Side-chain replacements in a minibinder against cytochrome c

The target is cytochrome c from Pseudomonadota.

Target sequence: MGWSSLRVATALLAGLAAPAVAPSAALAGELSPAANYLLRCAGCHGVEGRGATESGIPPFPGLVDPFYRDEQGRTYLLHVPGVVSSSLSAKEIADVLNYIAARWAKAPAGIARFDATEVERRMAEPVADVVTFRRGLVEKYRAAGVDVAPYPWP

Starting binder sequence: QKTLTEEEREELEKIFEKSFKKFRKWLKEKGYDLSEEEYEVLEEEYGPNEEKMLRFLMIVYGVSPKGSTPESAIEFFRNVVLKQ

Predicted structure:
Amino acid sequence: MGWSSLRVATALLAGLAAPAVAPSAALAGELSPAANYLLRCAGCHGVEGRGATESGIPPFPGLVDPFYRDEQGRTYLLHVPGVVSSSLSAKEIADVLNYIAARWAKAPAGIARFDATEVERRMAEPVADVVTFRRGLVEKYRAAGVDVAPYPWP
Amino acid sequence: QKTLTEEEREELEKIFEKSFKKFRKWLKEKGYDLSEEEYEVLEEEYGPNEEKMLRFLMIVYGVSPKGSTPESAIEFFRNVVLKQ
């Protein structure tokens, strides 16, 4: 199994032989939302989106809907560390968030899609303390009788 | 022993290659339909260095690599993976 060595050599030659070509501008490396989820999100949330509640990583299945349907919830989603620290473009972030909703929301048909413009706008909104912000949202959703992911926390 | 022996490192590489092939099949079963190019990107992200391969095997075995130390990842490899 010399696949890793051959692929590394091929990637280096392709990347180095054509540096700064459109492929190196990251757009040639544009991946599907599923691939980007696996590369950027699944390390914490898992291949099946089940999270790790004991580690403070919320599950997605059946529990994401309120964040997607609420103005403040959609702003919150664009301030989570995994999203803001990713190397993804605004379009790729929108596509991954839409992928998560399509796959794991309880009622995905009722969720407005993100686009790059909304992502950029919401990322620019100031959120001083994302932890406190999320806590307020969870309290609001629970008071309205809406299922929301448990989060271990003071 | 805080580091892998050379023999263990060789076994890690063999197990990684096998595990990644099984991981591709498992992803398809879970509804992921990736291109060959996308699988190549995944493989480069999860390997080829020792620390990445150990973290990948933890993920495949359903153990979060977050918060692991190099020592705990090696212990996981010895006690869980090599004893398969």

Nothing here was measured; all structures and effects on binding are computed predictions.

The first mutant, L27S/K30Q/L34V, is predicted to bind about as well as the starting design, which remains the parent. In the binder's first helix, Ser27 keeps the contact of Leu27 with target Leu38 but no longer reaches Val47. Gln30 gives up the salt bridge to target Glu48, while Val34 in the following loop still meets target Ala34 and Ala35. The binder shifts and makes new contacts through Phe23, Tyr46 and Ile59, which may offset the losses.

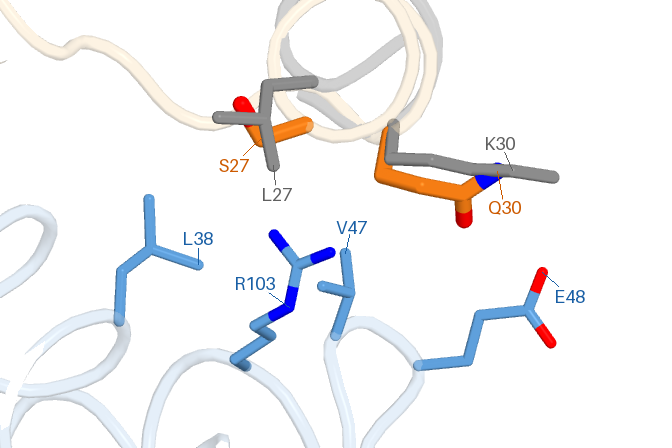
K30Q and L27S, with old side chains in gray, new ones in orange, and target Leu38, Val47, Glu48 and Arg103 in blue. Each close-up shows one of several predicted models, with close polar atoms joined by dashes; the text goes by what most predictions agree on, which may be fewer bonds.

K30Q/P48S gives a large predicted loss. In the parent, Lys30 pairs with target Glu48, whereas Pro48 in the second helix has no steady partner. The mutant cannot be placed reliably on the target, and since K30Q was tolerated in the previous combination, the contacts do not explain so large an effect.

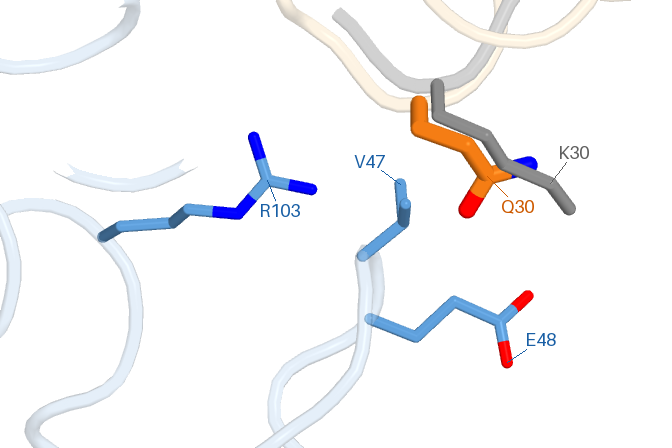
K30Q beside target Val47, Glu48 and Arg103.

L27F/V41L is expected to reduce affinity. Binder Leu27 lies against target Leu38 and Val47, and binder Val41 against target Leu31. Both replacements add hydrophobic bulk, so crowding is plausible, although there is no dependable model of the complex to confirm it.

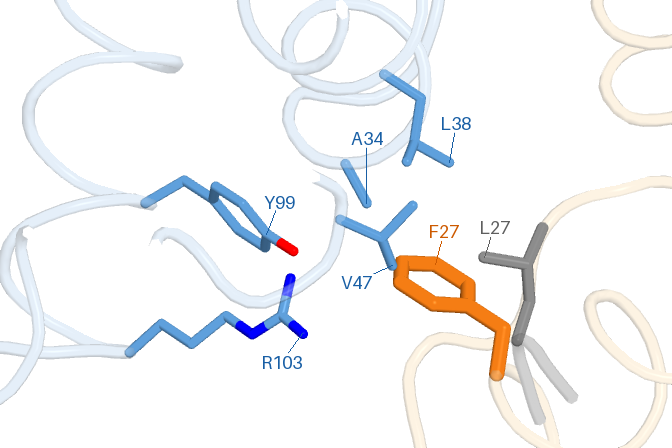
L27F among target Leu38, Val47, Tyr99 and Arg103.

For K21V/E38D/E44L, the predicted effect is negative. Asp38 preserves the hydrogen bonds that binder Glu38 makes to target Ser32, Val21 stays off the interface, and Leu44 gains a contact with target Val8 as the binder moves. These contacts offer no clear cause for the decline.

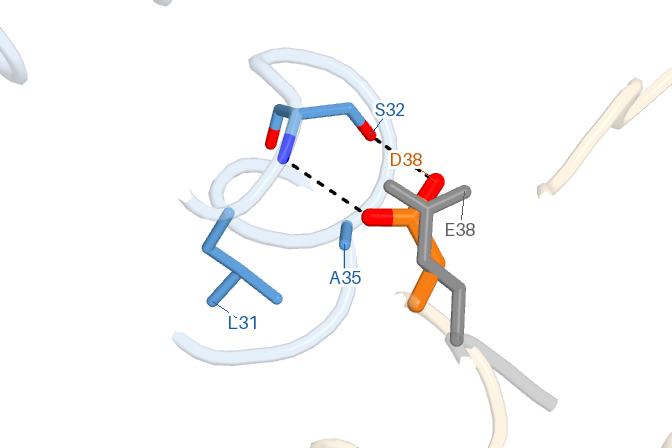
E38D near target Leu31, Ser32 and Ala35.

E37N/Y46F/P48S is predicted to strengthen binding and becomes the parent. All three replacements lie in the second helix. Phe46 lacks the hydroxyl that bonded to the backbone of target Leu38, Asn37 only grazes target Leu31, and Ser48 makes no steady contact. The binder resettles, bringing its Lys66 against target Ser55 and Ile57. This wider footprint may account for the gain, but no single replacement can be credited.

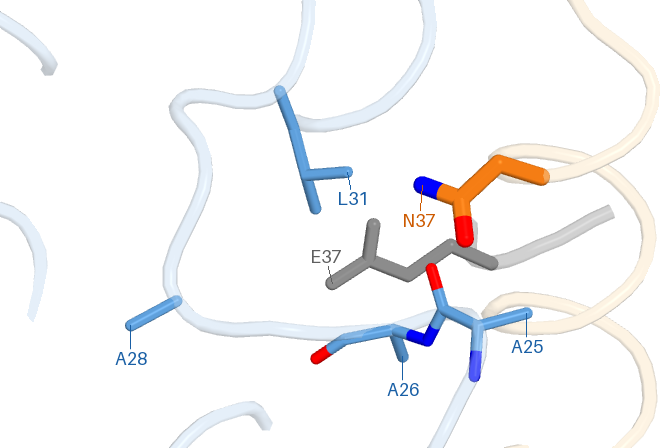
E37N near target Ala25, Ala26, Ala28 and Leu31.

E40L/L42P is far inferior by the score, and no convincing complex emerges. Binder Glu40 has no steady partner, but Leu42 rests on target Leu38 and Leu39. Proline would shrink that hydrophobic contact and, lacking a backbone amide hydrogen, probably distort the second helix.

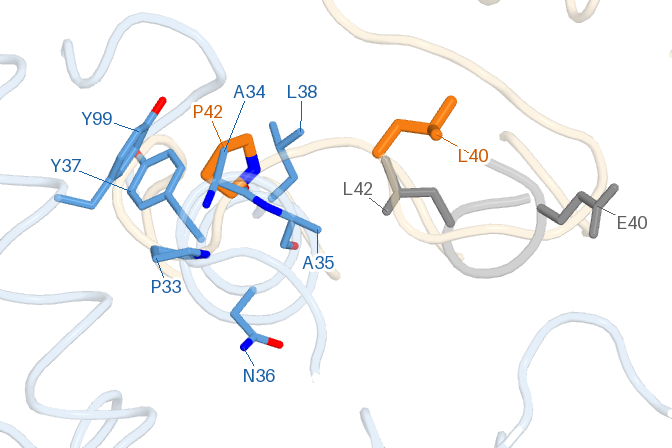
E40L and L42P laid onto the parent's pose, near target Ala35, Tyr37 and Leu38.

L27Y/Y32A is expected to reduce affinity sharply, and its binding mode is uncertain. The parent's loop residue Tyr32 touches target Ala34, Tyr37, Leu38, Val47, Tyr99 and Arg103, and hydrogen-bonds to the Val47 backbone. Alanine could hardly fill this site, while tyrosine at binder position 27 may be too bulky for the space beside target Leu38.

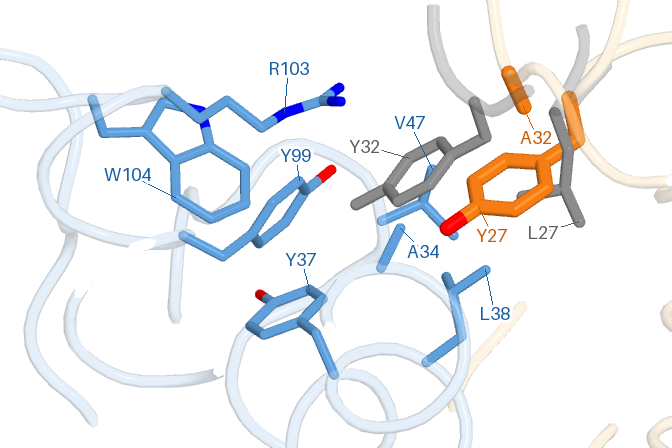
Y32A and L27Y laid onto the parent's pose, among target Tyr37, Leu38, Val47 and Arg103.

Y32V/E38L/P65L brings a large predicted loss, with no reliable placement. Valine lacks the ring and hydroxyl of binder Tyr32, and leucine cannot reproduce the side-chain hydrogen bonding of Glu38 to target Ser32. Either could matter more than removing Pro65, which only brushes target Gly43, but the effects are not separated.

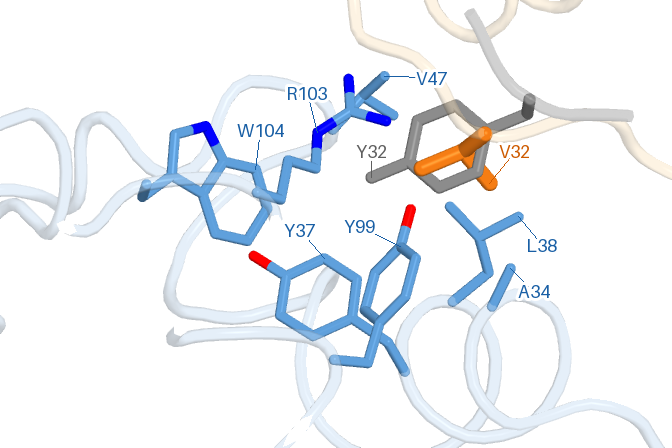
Y32V laid onto the parent's pose, among target Tyr37, Leu38, Val47 and Tyr99.

L27M/I59H is predicted to weaken binding greatly. Met27 keeps target Leu38 but loses Val47, and position 59 in the binder's third helix trades target Gly43 for Gly46. In the shifted complex, binder Lys30 parts from target Val47, Glu48 and Arg103. New contacts from binder Trp26 and Tyr32 apparently fail to compensate.

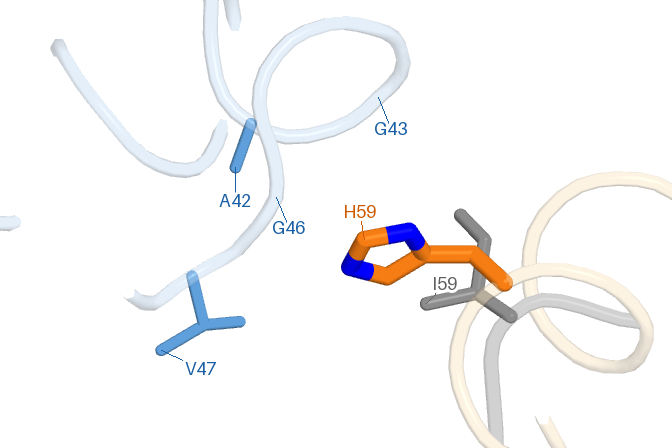
I59H beside target Ala42, Gly43, Gly46 and Val47.

The predicted effect of E45Y/K52N/E75Y is strongly negative. Of the three original binder residues, only Glu45 has a steady partner, target Leu39. The mutant yields no trustworthy complex, so the cause is unclear; replacing three charged helical residues may also affect the binder's own fold.

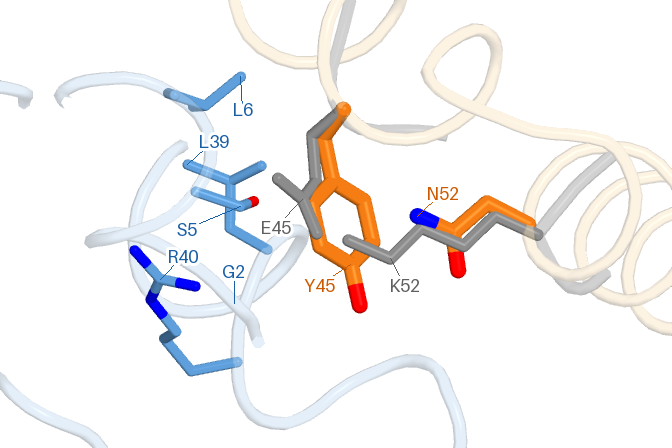
E45Y and K52N laid onto the parent's pose, with target Ser5, Leu6, Leu39 and Arg40.

W26L/P65F gives a predicted gain and is carried forward as the parent. Leu26 gives up the contact of Trp26 with target Val47. In the loop after the third helix, Phe65 now lies against target Gly43, and their backbones form a hydrogen bond. Replacing proline frees an amide and loosens the backbone geometry, which may permit this approach to a glycine. Binder Leu42 also gains target Ala35 as the complex adjusts, though the share due to each replacement is unknown.

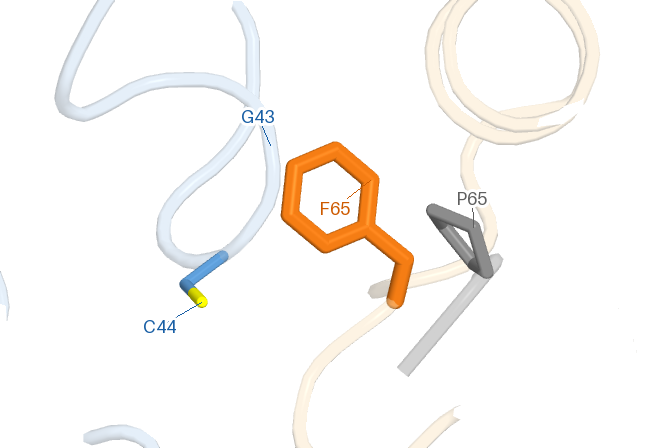
P65F beside target Gly43 and Cys44.

I59L/F65Y leaves predicted affinity essentially unchanged, so the parent is kept. Leu59 meets target Ala42 instead of Gly43, while Tyr65 retains both the packing and the backbone bond with Gly43. The added hydroxyl appears to matter little, as would suit a bond made through the main chain.

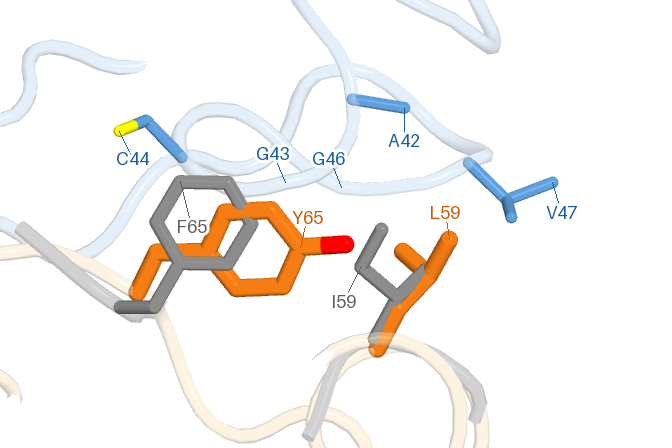
I59L and F65Y near target Ala42, Gly43 and Cys44.

E38K/L42R/V63L is expected to reduce affinity severely, and its position on the target is unresolved. Lys38 reverses the charge of the binder residue bonded to target Ser32. Arg42 brings a charge to a site facing target Ala35, Leu38 and Leu39, where burial would probably be costly. Binder Val63 had only a marginal contact with target Gly43.

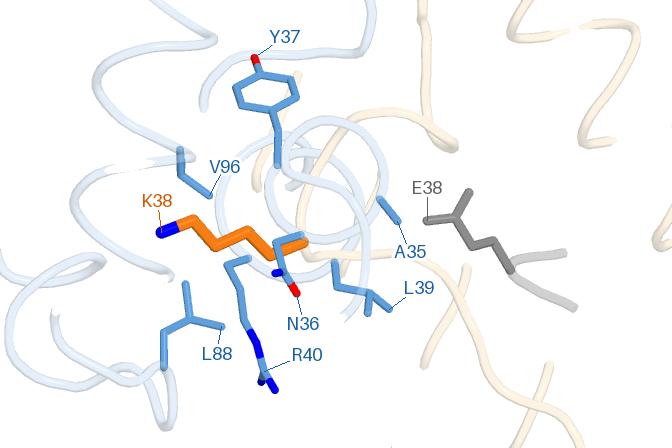
E38K laid onto the parent's pose, near target Ala35, Asn36 and Leu39.

By the score, E45Y/S64I/K66Y is inferior to the parent. Tyr45 still meets target Leu39, Ile64 touches target His45 as well as Cys44, and Tyr66 exchanges target Cys44 for Ser55 while keeping Ile57. However, the binder moves, its Phe46 leaves target Leu39, and its Phe65 loses both interactions with target Gly43. The larger side chains seem to gain contacts at their neighbors' expense.

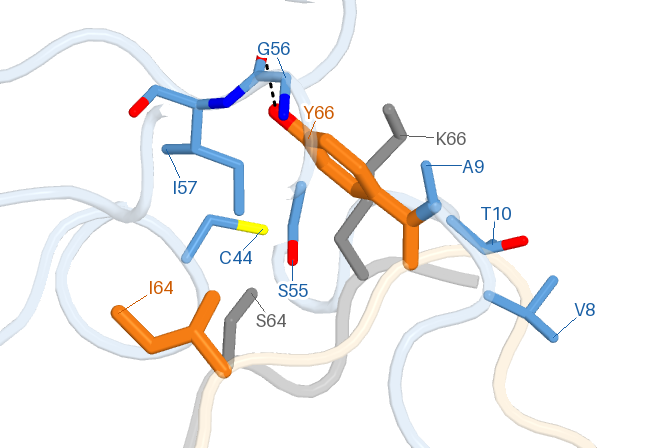
S64I and K66Y near target Cys44, Ser55 and Ile57, with the parent laid onto the mutant's pose.

With K30I/E38P/F46N, the predicted loss is large and no credible complex is obtained. Isoleucine cannot form the salt bridge to target Glu48, proline removes the carboxylate facing target Ser32, and asparagine offers target Leu39 a small polar group in place of a ring. Any of these could contribute.

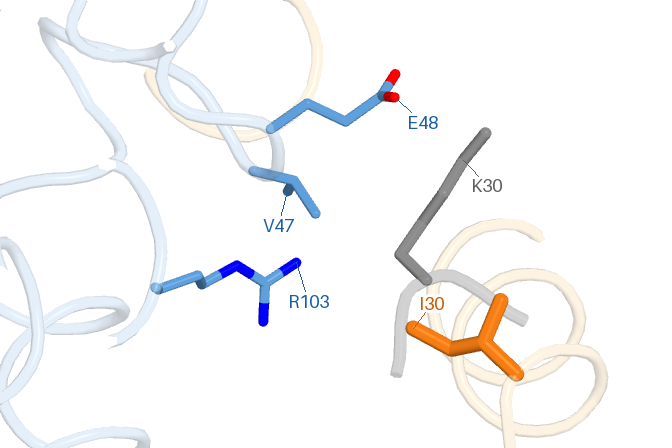
K30I laid onto the parent's pose, beside target Val47, Glu48 and Arg103.

V63I/K66G is about neutral by the score and is not adopted. Ile63, like the valine before it, skims target Gly43. Gly66 makes only glancing contacts where lysine rested on target Cys44 and Ile57, suggesting that the lysine side chain is dispensable in this background.

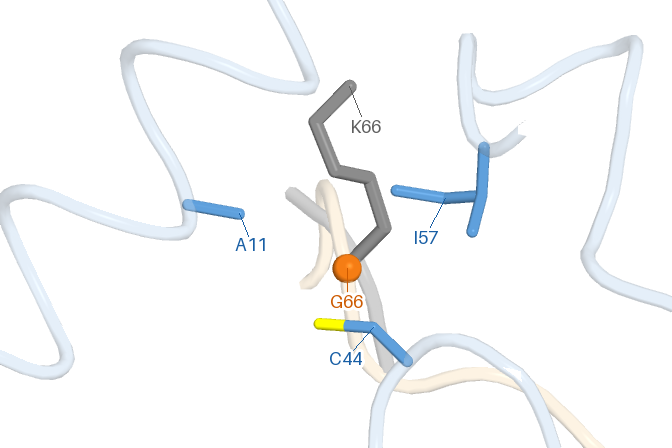
K66G near target Ala11, Cys44 and Ile57, with the parent laid onto the mutant's pose.

The best design overall is therefore W26L/E37N/Y46F/P48S/P65F. It is far superior to the start by the score, and its interface is predicted with confidence.

Final binder sequence: QKTLTEEEREELEKIFEKSFKKFRKLLKEKGYDLSENEYEVLEEEFGSNEEKMLRFLMIVYGVSFKGSTPESAIEFFRNVVLKQ

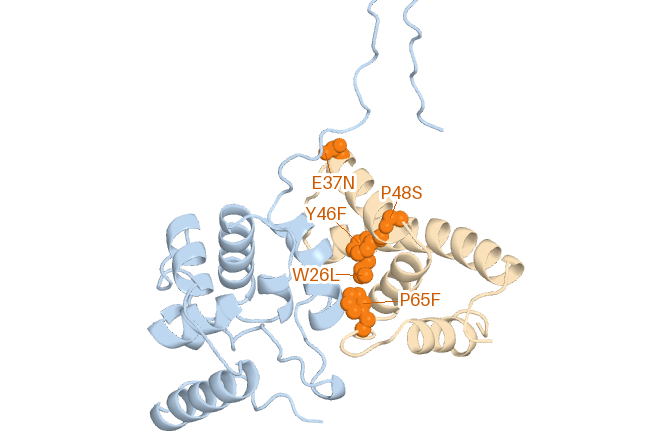
The final complex, with the target in pale blue, the binder in pale orange, and side chains that differ from the start as orange spheres.

The predictions favor a binder that covers target Leu38, Leu39 and Val47 with well-fitted, largely hydrophobic side chains: phenylalanine at binder positions 23 and 46, leucine at 27 and 42, and tyrosine at 32, which also bonds to the target backbone. Around this patch they favor Glu38 bonded to target Ser32, and an aromatic residue at 65 whose backbone can pair with target Gly43. Binder Lys30 adds a salt bridge to target Glu48, although glutamine is tolerated there in one combination.

Binder positions 63 and 66 appear more permissive, and position 59 accepts isoleucine or leucine. Because the replacements come in groups, the warnings are inferences. The predictions disfavor mutants that shrink Tyr32, put proline or a positive charge at 38 or 42, place a ring at 27, or add bulk that pulls Phe65 away from the target backbone.